# Side-chain chemistry of a NusG minibinder

The site on the transcription termination/antitermination protein NusG mixes aromatic and aliphatic side chains with charged groups and exposed backbone. A binder has to cover the greasy parts while compensating any polar group it takes away from water.

Target sequence: MAEANWYVVHTYSGYENKVKANIEKTIENRNLQEEILEVRVPMQDVMEMKNGVRKTVQKKMFPGYVLINMVMNDDTWYVVRNTRGVTGFVGPGSKPVPLTEAEMKPLGIKVDNITIDFNEGDTIVVVAGAWKNTVGVVQRIDFGKQAVTINVDMFGRDTPVEISFAEVRKFN

Starting 84-residue minibinder: SPDPDAVYRYVMKQKAVDKDGKVLEEKEFEIELPPGENPYDPENLLKMMMQMRIAALIFRDQGQRKYGPDASVEVVEIYVERIN

All structures and binding effects here were computed, not measured, and may be mistaken.

## The helix and its flanking strands

Glu32Gln + Arg53Val changed a strand 2 glutamate with no steady contact and a helix arginine resting on NusG Met104. This variant was a keeper, predicted to bind better, and became the working design. The binder shifted, Gln32 made a backbone hydrogen bond to NusG Gln44, and Val53 touched NusG Met104 and Ile109. Either mutation could have supplied the gain.

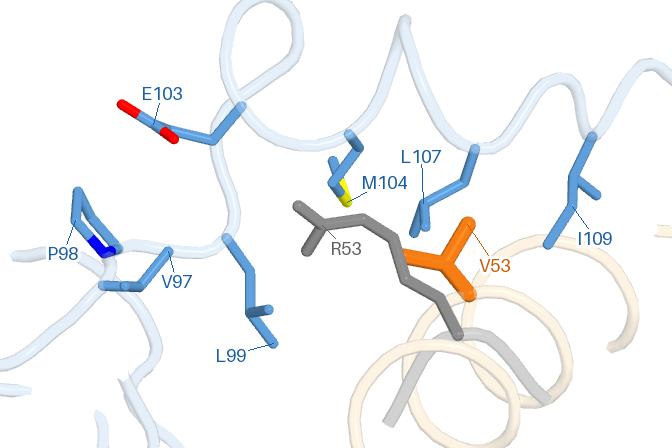
Arg53Val near NusG Met104 and Ile109, with the old side chain gray, the new one orange and target residues blue. Throughout, dashed lines are the polar contacts of just the one model drawn; the description keeps to bonds found in a majority of the models.

Ala55Ile + Glu77Leu replaced a helix alanine against NusG Phe62 and an unengaged strand 3 glutamate. The result was likely a far poorer binder than the working design. Leu77 reached NusG Lys110 and Ile114, and Ile55 still met NusG Phe62, but the binder moved and its Gln32 bond broke. A branched side chain at 55 may have crowded the aromatic ring.

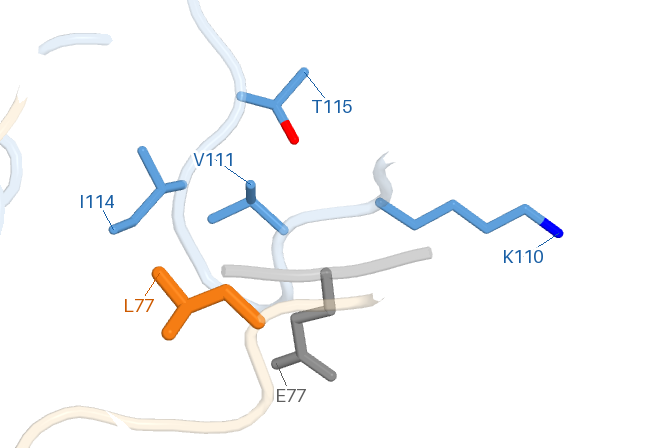
Glu77Leu near NusG Lys110 and Ile114.

Glu30Arg + Glu77Asp altered a residue with a backbone hydrogen bond to NusG Gln44 and shortened the same free glutamate. The pair likely left complex formation unaffected. Arg30 only grazed NusG Gln44 and Asp77 found no partner, though new packing elsewhere may have compensated.

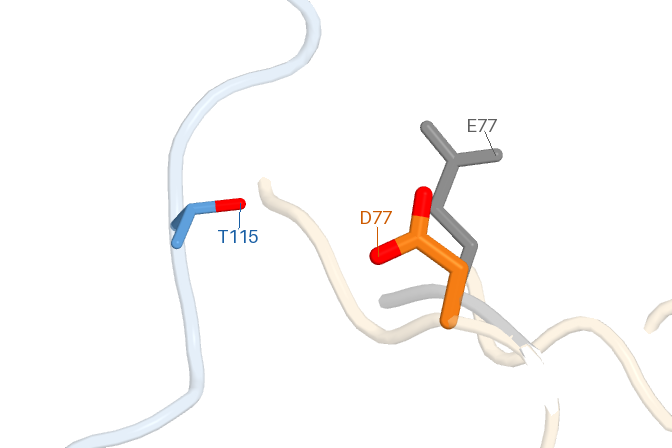
Glu77Asp near NusG Thr115.

Met49Ile + Tyr79Ile replaced a helix methionine lying on NusG Lys110 and Val111 and a tyrosine without a lasting contact. The prediction was no gain, no loss. Ile49 met NusG Ile109 and Val111, apparently an even hydrophobic trade, while Ile79 brushed NusG Thr115.

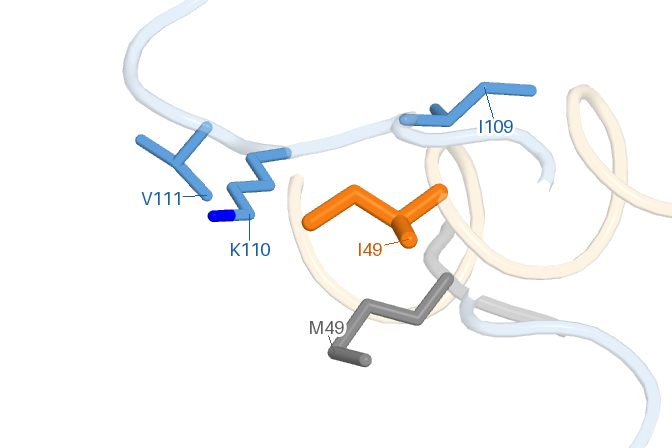
Met49Ile beside NusG Ile109, Lys110 and Val111.

Met52Trp + Ile78Leu changed residues touching NusG Ile109 and Ile114, respectively. The variant was likely on par with the working design. Trp52 spanned both isoleucines and Leu78 moved to NusG Asn113, so the larger ring perhaps just took over a contact.

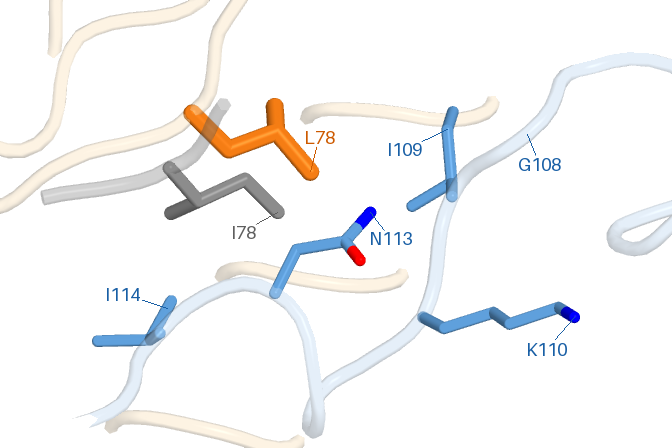
Ile78Leu near NusG Asn113 and Ile114.

## Around NusG Phe62

Gln51Leu + Ala55Lys altered helix residues facing NusG Met61 and Phe62, respectively. Together they likely disfavored complex formation. Leu51 touched both target residues and Lys55 lay against the ring, where its bulk or a partly buried charge may have been costly.

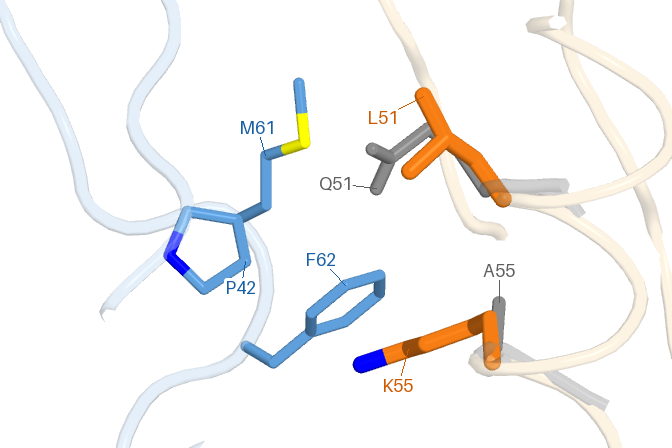
Gln51Leu + Ala55Lys beside NusG Met61 and Phe62.

Met12Tyr + Phe29Ser replaced strand residues resting on NusG Ile109 and Phe62, respectively. This variant was dropped, with far worse predicted binding. Neither new side chain held a contact, and the binder shifted and lost its Gln32 bond. Uncovering two hydrophobic spots was a plausible cause.

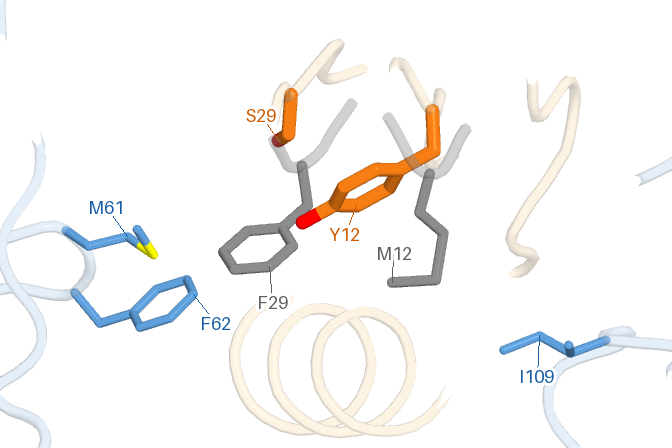
Met12Tyr + Phe29Ser with NusG Met61, Phe62 and Ile109.

## NusG Phe165 and the stretch from Glu101 to Val111

Tyr40Phe + Met49Lys changed a loop tyrosine against NusG Gln146 and Phe165 and the methionine on NusG Lys110 and Val111. The result was likely a better binder and became the working design. Phe40 added NusG Ala166, Lys49 kept NusG Val111, and binder Asp61 and Gln62 regained packing against NusG Tyr65. That broader packing may have helped, but neither mutation was tested alone.

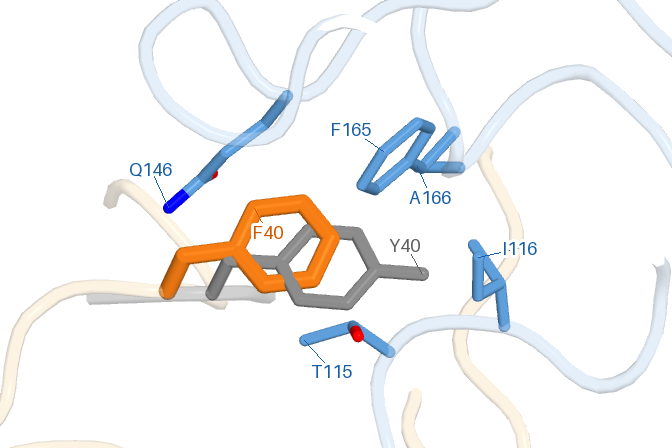
Tyr40Phe beside NusG Gln146, Phe165 and Ala166.

Val53Arg + Glu81Asp reverted the valine on NusG Met104 and Ile109 and shortened a glutamate that skimmed NusG Arg169. The pair likely favored complex formation and was carried forward. Arg53 now formed a salt bridge with NusG Glu101 and touched NusG Val111, while Asp81 had no steady partner. The starting arginine had lacked this bridge, so its value may have depended on how the binder sat.

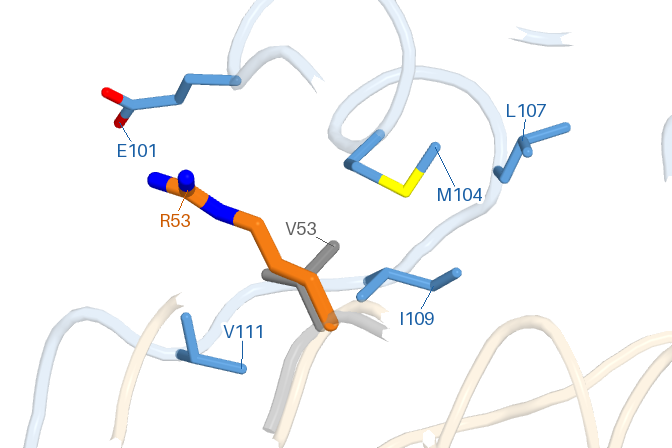
Val53Arg near NusG Glu101, Met104 and Val111.

Phe40Tyr + Leu46Lys restored the hydroxyl on the ring against NusG Gln146 and Phe165 and replaced a leucine outside the interface. Predicted binding neither rose nor fell. Tyr40 touched NusG Phe165 and Ala166, and Lys46 stayed free. Either ring seemed acceptable, which cautioned against crediting the earlier gain to Phe40 alone.

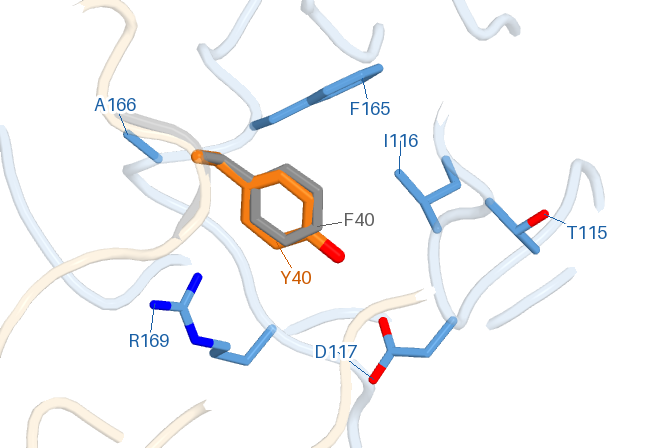
Phe40Tyr near NusG Phe165 and Ala166, with the old binder laid onto the new pose.

## The NusG sheet face and its edges

Ile31Leu + Ile54Leu changed a strand residue grazing NusG Gln44 and Met61 and a helix residue seated among NusG Phe62, Leu67 and Leu99. This was likely a poorer binder than the working design. Both leucines kept those partners, but the binder shifted and lost packing on NusG Val111 and Ile114. Side-chain branching may have mattered even with hydrophobicity preserved.

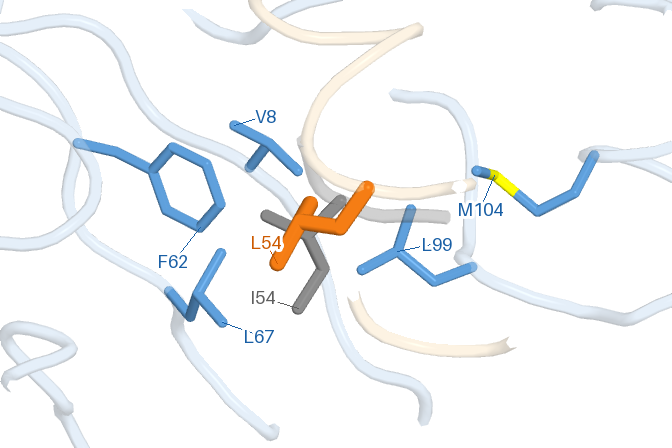
Ile54Leu among NusG Phe62, Leu67 and Leu99.

Val7Ile + Leu57Arg replaced a loop valine on NusG Met47 and a helix leucine on NusG Val90 and Met104. Complex formation was likely less favorable. Ile7 kept its partner, while Arg57 hydrogen-bonded to the backbone of NusG Val97 and Pro98. The binder moved and shed contacts with NusG Ile109 and Val111, so the new bonds probably did not repay the lost packing and the charge in greasy surroundings.

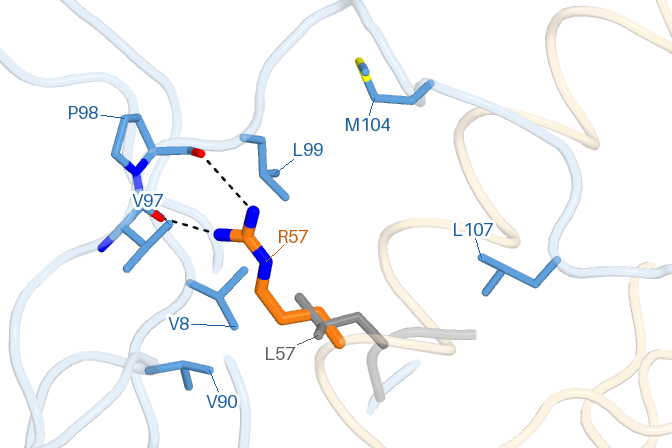
Leu57Arg near NusG Val90, Val97, Pro98 and Met104.

Arg65Gln + Glu77Lys removed an arginine that lay on NusG His10 and bonded to NusG Thr87, and a glutamate by now hydrogen-bonded to NusG Thr115. The variant brought no predicted gain or loss. Gln65 disengaged and Lys77 only brushed NusG Thr115 and Asp117, suggesting that these polar contacts were worth little more than contact with water.

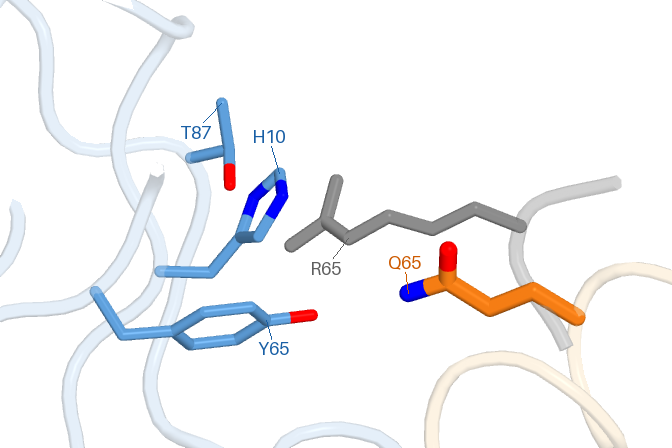
Arg65Gln near NusG His10, Tyr65 and Thr87.

Gln32Pro + Gln62Met changed one glutamine that bonded to NusG Gln44 and Met47 and touched NusG Val46, and another resting on NusG Tyr65. The result was likely a much poorer binder. Met62 kept its partner, but Pro32 lost both hydrogen bonds and the binder shifted. Proline lacks a backbone NH and fits strands poorly, making it the likelier cause.

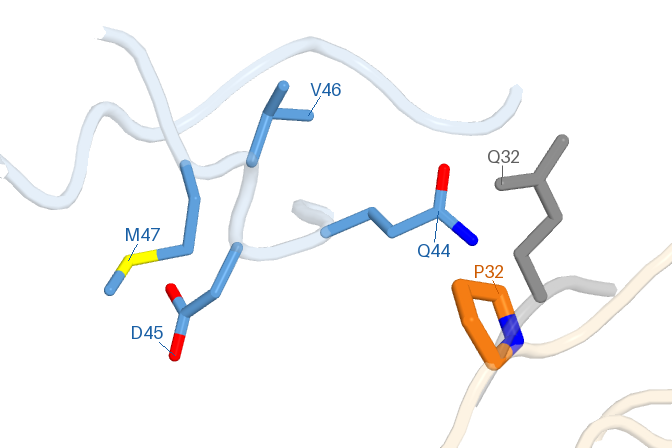
Gln32Pro beside NusG Gln44, Val46 and Met47.

Ala55Leu + Asp61Asn enlarged an alanine now just grazing NusG Phe62 and neutralized an aspartate that bonded to NusG Tyr65 and touched NusG Val90. The pair likely disfavored complex formation strongly. Asn61 kept those contacts, while Leu55 pressed on NusG Phe62 and the displaced binder lost its Arg53 salt bridge. Every variant that enlarged position 55 fared worse, suggesting crowding, although each carried a second mutation.

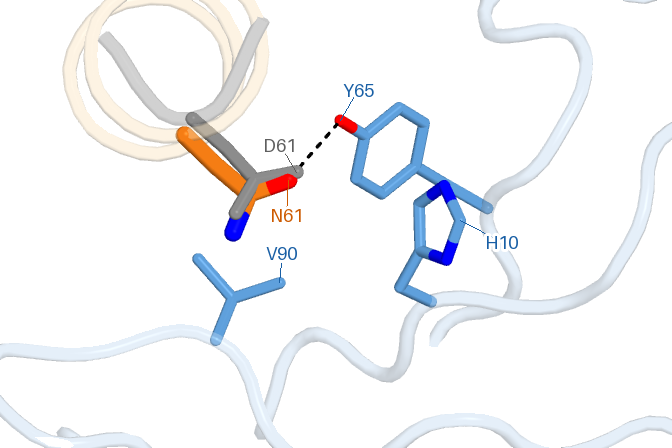
Asp61Asn near NusG His10, Tyr65 and Val90.

Ala56Ser + Ile58Met replaced an alanine on NusG Ile109 and an isoleucine among NusG Val8, Phe62 and Tyr65. The variant was dropped, as it was expected to bind far worse. Ser56 made only glancing contact, Met58 lost NusG Val8, and the shifted binder's Arg53 swapped NusG Glu101 for Glu103. Added polarity at 56 or a poorer shape at 58 could have unseated the helix.

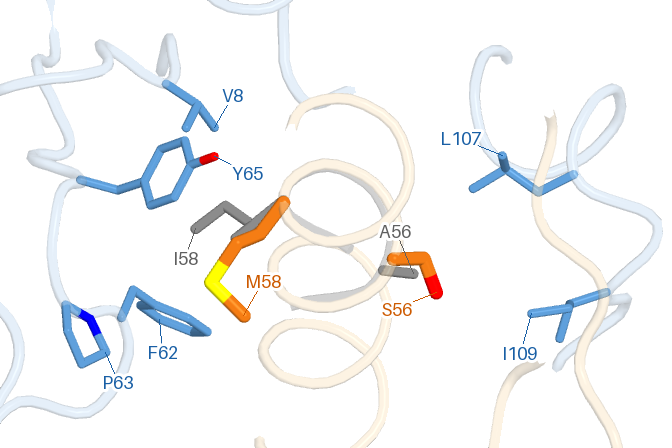
Ala56Ser + Ile58Met with NusG Val8, Phe62, Tyr65 and Ile109.

## The whole interface

The best design carried Glu32Gln + Tyr40Phe + Met49Lys + Glu81Asp, with position 53 back to arginine. It was predicted to bind far better than the start, with a confidently modelled interface.

Final sequence: SPDPDAVYRYVMKQKAVDKDGKVLEEKEFEIQLPPGENPFDPENLLKMKMQMRIAALIFRDQGQRKYGPDASVEVVEIYVDRIN

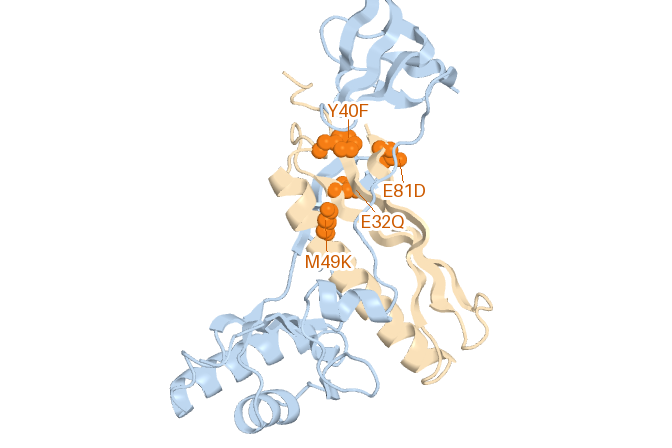
The final complex, with NusG pale blue, the binder pale orange and side chains that differ from the start as orange spheres.

The predictions favored a closely fitted hydrophobic center, with binder Phe29, Ile54 and Ile58 around NusG Phe62, binder Leu57 on NusG Val90 and Met104, and small alanines at binder positions 55 and 56. Around this center they favored a hydrogen-bonding strand residue at 32 beside NusG Gln44 and Met47, an aromatic ring at 40 against NusG Phe165, and an arginine at 53 where it could reach NusG Glu101. Binder positions 49, 65 and 77 appeared more forgiving.

Because the mutations came in pairs, these assignments remained inferences. The predictions argued against bulk at 55, proline at 32, polar or charged replacements in the hydrophobic center, and even conservative reshaping of its isoleucines.